The target is the nucleotidyltransferase domain protein from *Treponema*, and the binder is a nanobody.

Target sequence: MPPLAFSWYHKAMITEEIKRITEKIKEALDPERIYLFGSYARNEETEKSDYDFYVVVDEEKGNPLLLCDKAYSAIFDIQEKPCDVIVNHKSKFDIRKYRPTLEKTVANEGVLLYEKRS
Starting binder sequence: QVKLEESGGGSVQTGGSLRLTCAASGRTSSTKSMGWFRQAPGKEREFVSGIILDIGMTGYADSVKGRFTISRDNAKNTVDLQMNSLKPEDTAIYYCAAGKRRSIFGREEDYDYWGQGTQVTVSS

Co-folded model of the target and the binder:
Amino acid sequence: MPPLAFSWYHKAMITEEIKRITEKIKEALDPERIYLFGSYARNEETEKSDYDFYVVVDEEKGNPLLLCDKAYSAIFDIQEKPCDVIVNHKSKFDIRKYRPTLEKTVANEGVLLYEKRS
Amino acid sequence: QVKLEESGGGSVQTGGSLRLTCAASGRTSSTKSMGWFRQAPGKEREFVSGIILDIGMTGYADSVKGRFTISRDNAKNTVDLQMNSLKPEDTAIYYCAAGKRRSIFGREEDYDYWGQGTQVTVSS
Repeated sequence: MPPLAFSWYHKAMITEEIKRITEKIKEALDPERIYLFGSYARNEETEKSDYDFYVVVDEEKGNPLLLCDKAYSAIFDIQEKPCDVIVNHKSKFDIRKYRPTLEKTVANEGVLLYEKRS
Repeated sequence: QVKLEESGGGSVQTGGSLRLTCAASGRTSSTKSMGWFRQAPGKEREFVSGIILDIGMTGYADSVKGRFTISRDNAKNTVDLQMNSLKPEDTAIYYCAAGKRRSIFGREEDYDYWGQGTQVTVSS
């Protein structure tokens, strides 16, 4: 088979896995936004690369560390690759995205996977 | 600021193929994603496929997965939708859309610019 056809199939499988993980995190955390960041968002991934998710939640959802644990529990049975999940409050994300931080990188280079409608 | 022009629509029989092209012109430098939506008579417009232009990441509606392929040519500022194994239920006006956000599981509000649409008709 031509390398192009194989490459298309491989990328479609990756996108579908990301979609499934996004839905599980959405169900578990009821977040404001979910971003994909890191190597997959930069098109620099290797076969060893982790998926990197950044989850923005409203302050009413509580402690981000507990929410992070909840997210990991929600995706445990479906993940095929290692996933890094970061959870933070919207207020912290909104401040930090204007400074030289991970949040600035996520806001500028991340792929928006989900945003809650208001 | 950004103009989108669809081409390639037309009529085919069930099982046939069509290739749609969307050409973007104007102030395209802030455009991060492009995609296709469709609207059948009497239905709401629905997402078909999207692509993030700089990294080539793609997304598809479940109803077209495995049959449709989106691709881009950044040198020409175009996005194509290859539609294979067409069914009568694919009959719709197909709209190109472009947005300033890096999104492929897009809602209509993720897209800032829209084309006029091109008719695709699939007969039995």

Every structure here is a computer model, and every effect reported rests on how a structure prediction model scored the interface; nothing was measured. Residues are numbered sequentially along each chain as shown.

## Round 1: R101H/R107H

Both changes fell in CDR3 of the binder. In the parent, R101 formed a salt bridge with target E115. R107 formed another, its side chain also hydrogen-bonding to the backbone of E115, although it sat near the like-charged R117. Swapping in the two histidines was predicted to leave a weaker binder, so the parent stayed. H101 had no lasting contact with the target and H107 only grazed R117, while the binder's R102 no longer packed against E109. A likely reason is that histidine is shorter than arginine and mostly uncharged at neutral pH, so it answers E115 poorly. The pair does not show which change cost more.

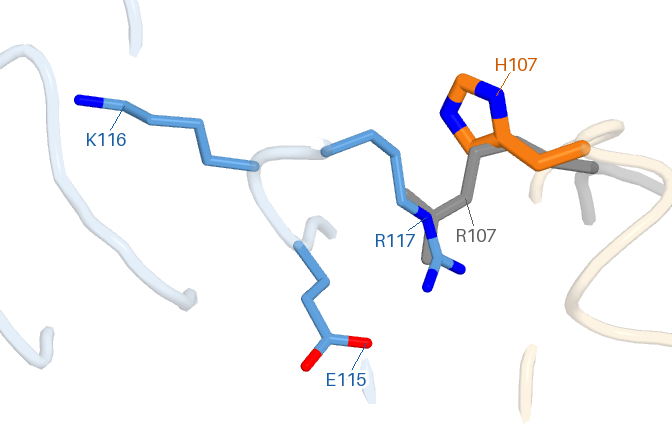
R107H near target residues E115, K116 and R117, with the old side chain in gray, the new one in orange and the target in blue. Each close-up shows one of several predicted models, with close polar atoms joined by dashes; the description keeps to bonds found in a majority of the models.

## Round 2: T58A

T58, in CDR2, made only marginal contact with T15 on a target helix. With T58A tried alone, binding to the target rose, per the model, and A58 was carried forward into the new parent. The alanine touched T15 as lightly as the threonine had, so the contacts do not explain the gain.

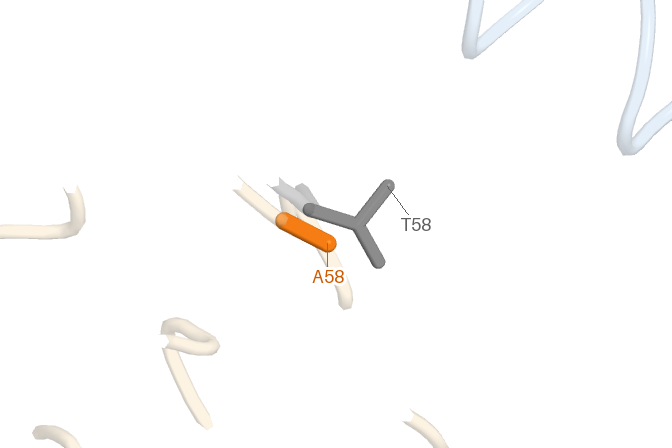
T58A in CDR2, where no target residue is close enough to be drawn.

## Round 3: I52T/S103D

In the parent, I52 of CDR2 packed against V111 on a target strand, and S103 of CDR3 lightly touched its neighbor L112. The model flagged I52T/S103D for a possible large loss of affinity, and the parent was kept. Neither new side chain could be placed reliably, so there are no new contacts to read. Both changes brought a more polar group to a greasy strand, which may be why the pair suited it badly.

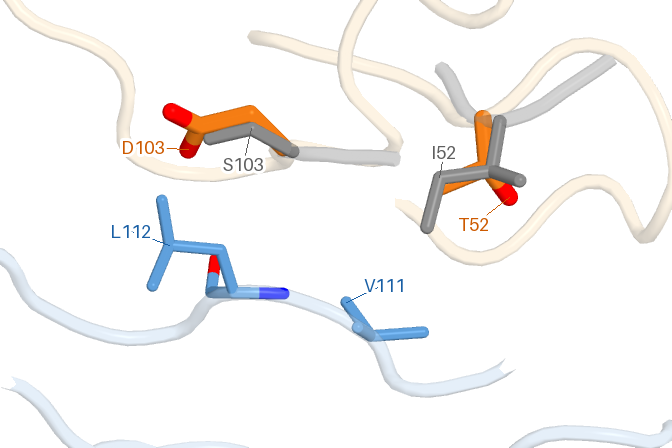
I52T and S103D beside target residues V111 and L112.

## Round 4: M57F/F105I

M57, in CDR2, packed on L36 and V111 of the target, while F105, in CDR3, packed on K19. Judged against the parent, the M57F/F105I variant's predicted hold on the target was looser, and neither change was kept. F57 packed on T15, I18, V111 and L113, and I105 on L112 and L113. The binder's D110 moved out of range of E115. With so many greasy contacts gained, the contact pattern does not account for the loss.

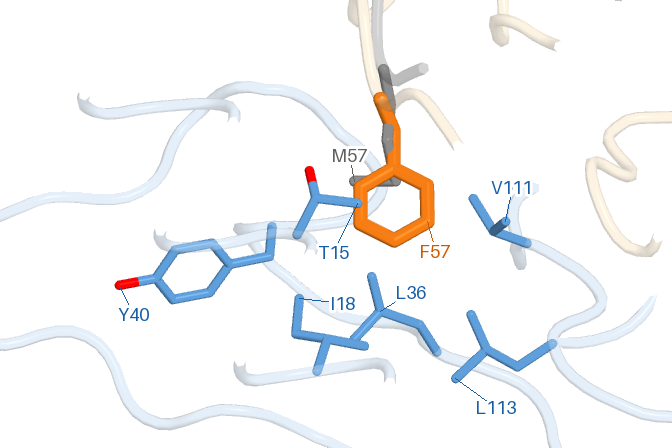
M57F among target residues T15, I18, L36, Y40, V111 and L113.

## Round 5: A58L/R102V

A58 only brushed T15. R102, in CDR3, did far more: its side chain hydrogen-bonded to the backbone of A41, E109 and G110 and packed on E109, while its own backbone paired with that of L112. A58L/R102V greatly weakened predicted binding to the target, and the parent stood. The model gave no dependable position for either new residue. Valine's side chain cannot hydrogen-bond, which probably mattered, though the bulkier L58 may have contributed.

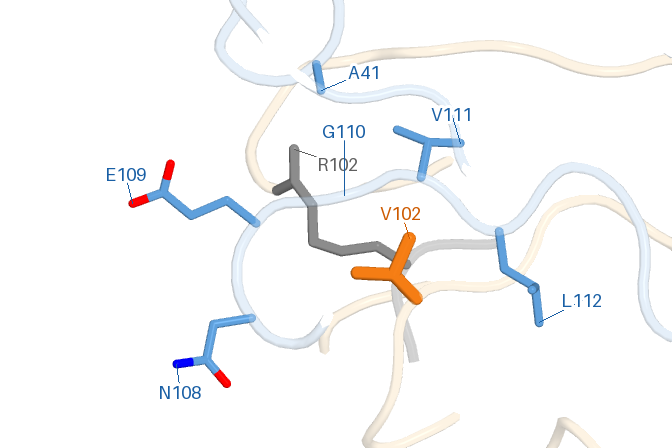
R102V laid onto the earlier design's pose, near target residues A41, N108, E109, G110, V111 and L112.

## Round 6: I52V/S103P

The parent still had I52 packed on V111 and S103 lightly touching L112. For the I52V/S103P variant, predicted affinity decreased sharply relative to the parent, which was retained. Again the new contacts could not be read with confidence. Valine is only slightly smaller than isoleucine, whereas proline is rigid and may have disturbed the loop; the pair leaves the two effects unseparated.

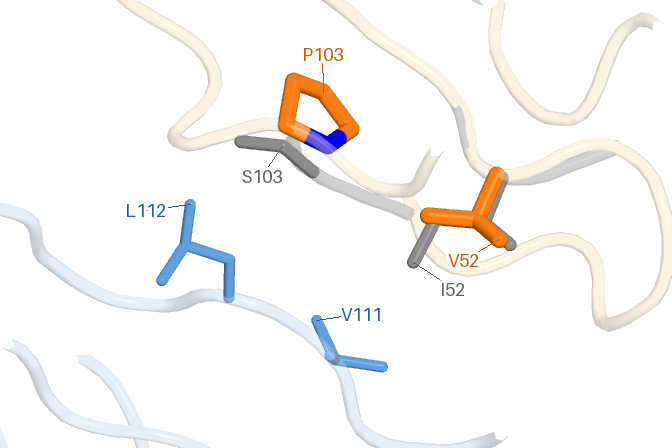
I52V and S103P laid onto the earlier design's pose, near target residues V111 and L112.

## Round 7: M57L

This round changed M57 alone, which packed on L36 and V111. Swapping in leucine was predicted to leave a weaker binder of the target, and methionine stayed. L57 only skimmed T15, L36 and V111. Leucine is shorter than methionine, so it may not have filled the same space.

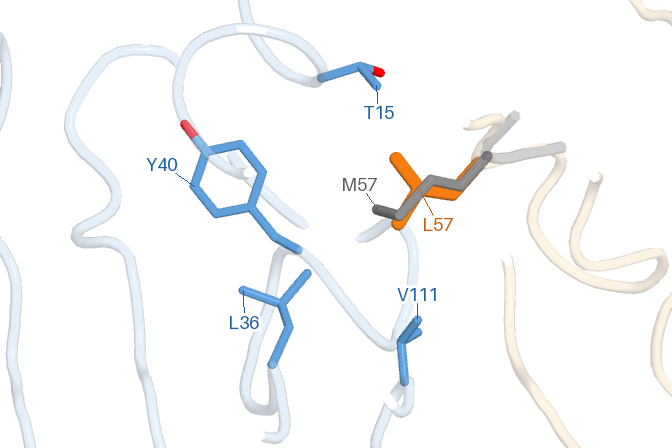
M57L near target residues T15, L36, Y40 and V111.

## Round 8: G59E/R107P

G59, in CDR2, had no lasting contact with the target. R107 formed a salt bridge with E115 but lay close to the like-charged R117. With G59E/R107P tried together, binding to the target rose by a large margin, per the model, and both changes were carried into the new parent. E59 packed on K19 and formed a salt bridge with it, despite lying near the acidic E16, and P107 packed on R117. Elsewhere, R102 now packed on V111 and S103 on L112, and R101 came near R117, while M57 lost its packing on L36 and V111 and D62 its salt bridge with K19. The new opposite charge facing K19 is a plausible source of the gain, but the pair alone cannot assign it.

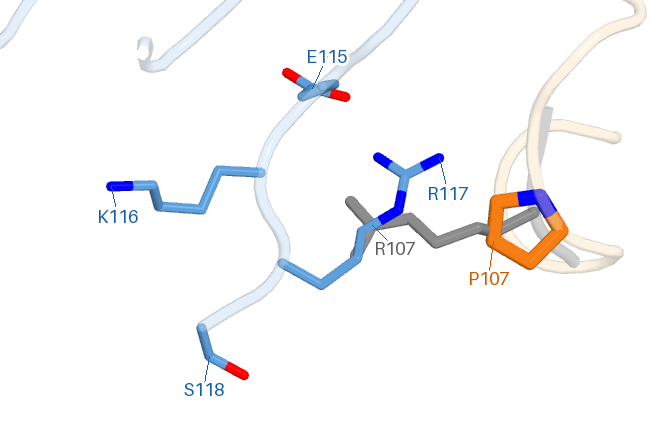
R107P near target residues E115, K116, R117 and S118.

## Round 9: F105Y/D110G

In the new parent, F105 packed on T15, K19, V111 and L113. D110, also in CDR3, formed a salt bridge with R117 while sitting near the like-charged E115. The model flagged F105Y/D110G for a possible large affinity loss, and the parent was unchanged. Neither replacement was placed with any certainty. Glycine has no charge to offer R117, a likely part of the cost, but tyrosine's added hydroxyl may also have been unwelcome.

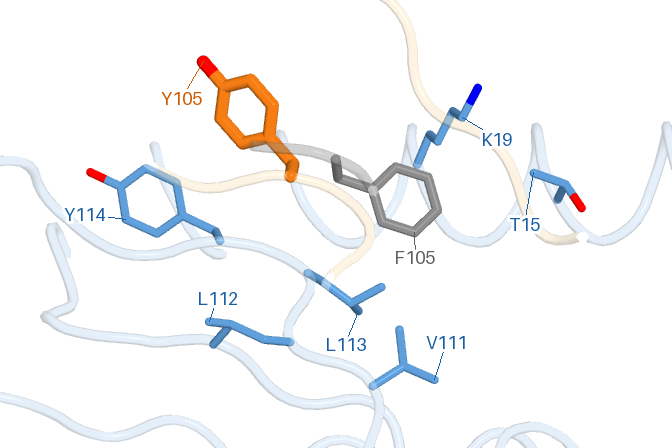
F105Y near target residues T15, K19, V111, L112, L113 and Y114.

## Round 10: I52R/F105M

I52 packed on V111, and F105 on T15, K19, V111 and L113. Judged against the parent, the I52R/F105M variant's predicted hold was much looser, and neither change was adopted. The new side chains had no trustworthy placement. Putting a charged arginine where a greasy residue had met V111 probably hurt, though the loss of the aromatic ring at 105 cannot be ruled out.

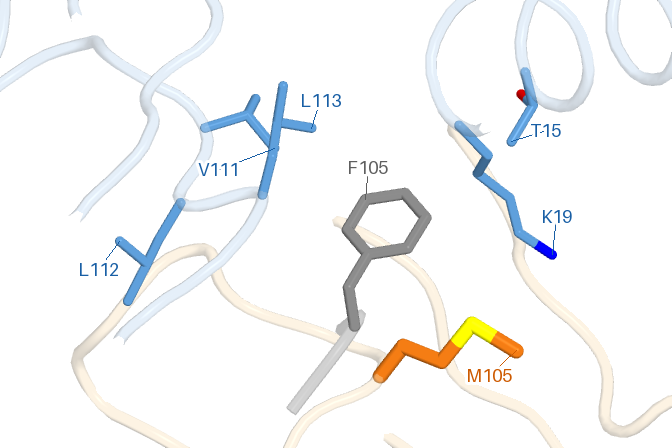
F105M laid onto the earlier design's pose, near target residues T15, K19, V111, L112 and L113.

## Round 11: E59G

This change returned position 59 to glycine and left P107 in place. E59 had packed on K19 and bridged to it, with E16 nearby. E59G weakened predicted binding to the target, so the glutamate stayed. G59 merely touched T15. M57 recovered its packing on L36 and V111, and D62 its salt bridge with K19, but R102 lost V111 and S103 lost L112. Because the change was made alone, it indicates that E59 itself helps this design, most likely through its charge.

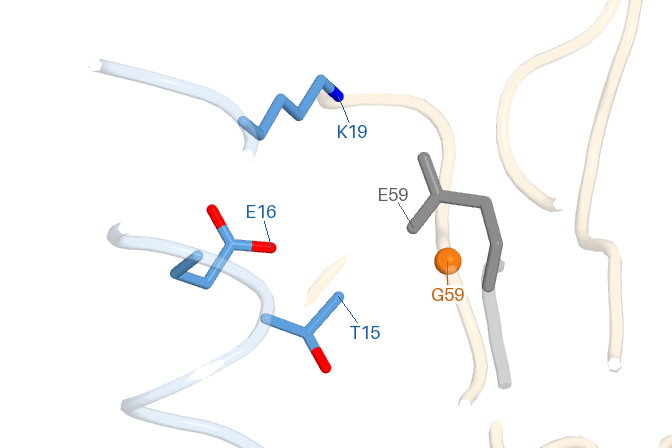
E59G near target residues T15, E16 and K19.

## Round 12: I55L/A58T

I55, in CDR2, packed on A41, R42 and N43, where a target helix runs into a loop. A58 grazed T15, and A58T restored the starting residue. For the I55L/A58T variant, predicted affinity decreased greatly relative to the parent, which was kept. L55 packed on A41 and N43 and gained a hydrogen bond from its own backbone to N43, but it lost R42. T58 touched T15 just as lightly as A58 had, and R102 lost its hydrogen bond to the backbone of G110. Leucine's different branching may fit this spot less well, though T58 may share the blame.

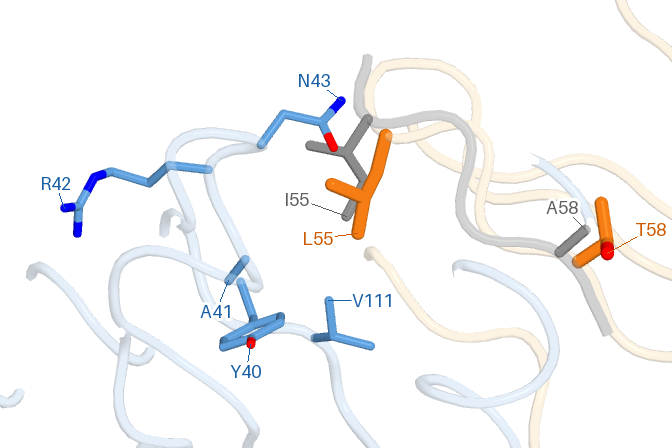
I55L and A58T, with target residues Y40, A41, R42, N43 and V111.

## Round 13: R102Y/F105L

R102 held the backbone of A41, E109 and G110 through its side chain, packed on E109, G110 and V111, and paired backbone to backbone with L112. F105 packed on T15, K19, V111 and L113. Swapping in R102Y/F105L was predicted to leave a much weaker binder, and the parent remained. No reliable contacts emerged for either newcomer. Tyrosine lacks arginine's positive charge and its several hydrogen-bonding groups, which may explain part of the loss.

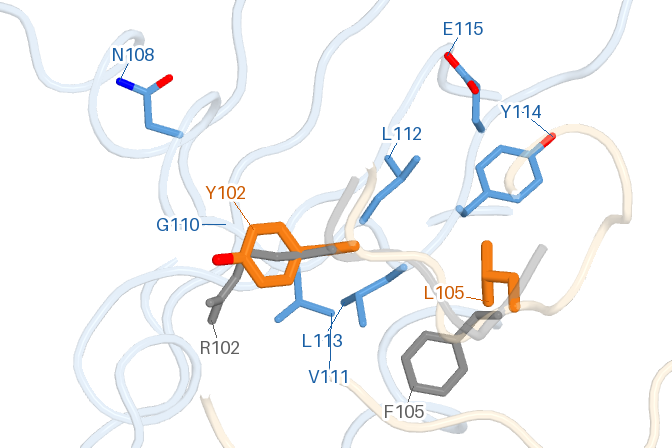
R102Y and F105L laid onto the earlier design's pose, near target residues N108, G110, V111, L112, L113, Y114 and E115.

## Round 14: M57I/E59Y

M57 now made only light contact with T15, I18, L36, Y40 and V111, while E59 packed on and bridged to K19. With M57I/E59Y tried, binding to the target dropped steeply, per the model, and the parent was kept. I57 kept only faint touches on T15 and Y40. Y59 packed on T15 and K19, A58 gained a hydrogen bond from its backbone to T15, K65 packed on E16, and F105 reached I18. Those gains did not offset the loss, perhaps because tyrosine cannot supply the negative charge that K19 had met.

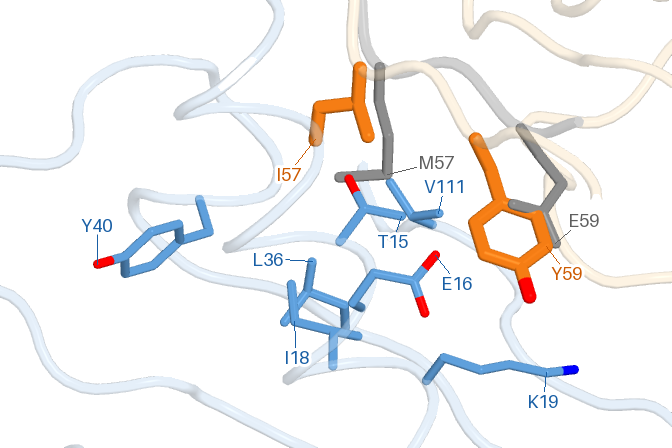
M57I and E59Y among target residues T15, E16, I18, K19, L36, Y40 and V111.

## Round 15: R101W/R102Y

R101 bridged to E115 with R117 close by, and R102 held its hydrogen bonds to the backbone of A41, E109 and G110. The model flagged R101W/R102Y for a possible large loss of affinity, and both arginines stayed. Neither aromatic residue was confidently positioned. The pair removed two positive charges beside an acidic stretch of the target, a probable reason for the result.

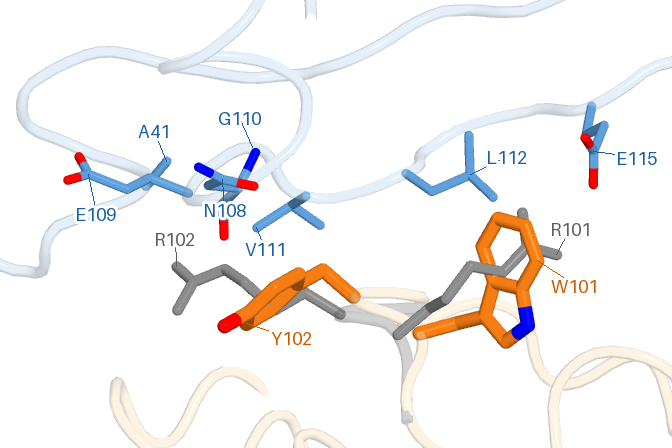
R101W and R102Y laid onto the earlier design's pose, near target residues A41, N108, E109, G110, V111, L112 and E115.

## Round 16: I55T/S103N

I55 packed on A41, R42 and N43, and S103 on L112. Judged against the parent, the I55T/S103N variant's predicted hold on the target was far looser, and the parent stood. T55 kept only N43, while N103 still packed on L112. Threonine is smaller and more polar than isoleucine, which fits the lost packing, although N103 may also have played a part.

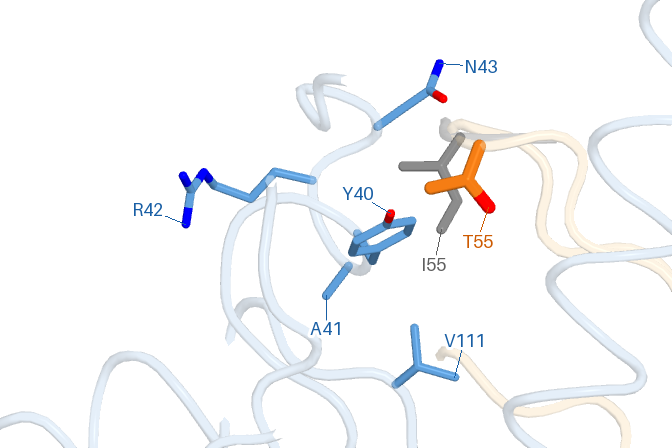
I55T near target residues Y40, A41, R42, N43 and V111.

## Round 17: D110T

D110, changed here alone, formed a salt bridge with R117 and lay near E115. D110T greatly weakened predicted binding to the target, and the aspartate was retained. T110 made no lasting contact, R101 moved away from R117, and F105 lost its packing on T15 and K19. The missing negative charge opposite R117 is the likeliest cause.

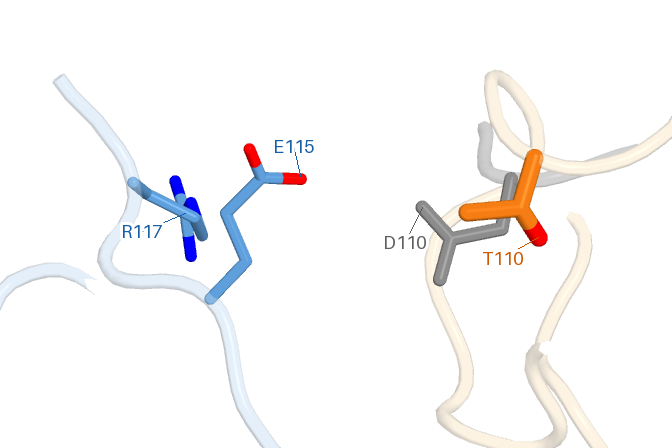
D110T near target residues E115 and R117.

## The final design

The best design carried T58A, G59E and R107P, and was predicted to bind far better than the starting nanobody.

Final binder sequence: QVKLEESGGGSVQTGGSLRLTCAASGRTSSTKSMGWFRQAPGKEREFVSGIILDIGMAEYADSVKGRFTISRDNAKNTVDLQMNSLKPEDTAIYYCAAGKRRSIFGPEEDYDYWGQGTQVTVSS

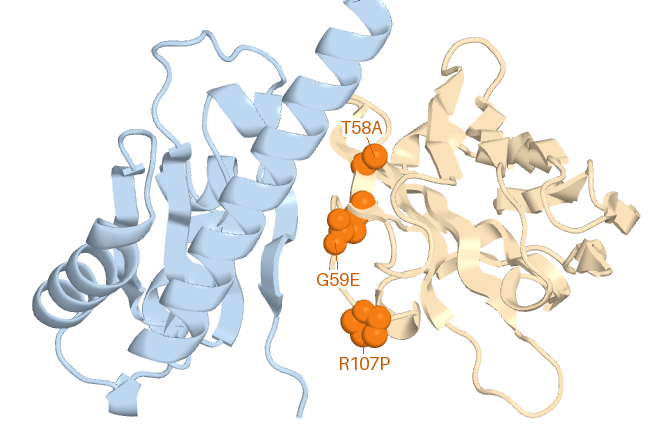
The whole final complex, with the target in pale blue, the binder in pale orange and the side chains that differ from the start as orange spheres.

## What this target wants from a binder

The predictions favor a greasy CDR2 set between charged contacts. Position 52 wants isoleucine against V111, and position 55 wants isoleucine against A41, R42 and N43; every substitute tried at either site did worse, though always alongside another change. Position 57 favors methionine, with leucine the one replacement tested alone. Position 58 prefers alanine to threonine, for reasons the contacts do not show. Position 59 wants an acid facing K19.

In CDR3, the predictions favor arginine at 101 for E115 and at 102 for the backbone of A41, E109 and G110, serine at 103 beside L112, and phenylalanine at 105 across T15, K19, V111 and L113. All of these were tested only in pairs, so their individual weight is uncertain. Aspartate at 110, facing R117, has firmer support from a change made alone. Proline at 107 came in with a large predicted gain, but its own share was never isolated.

What to avoid, on these predictions, is removing the charges that meet K19, E115 and R117, or putting polar or charged side chains where isoleucine packs.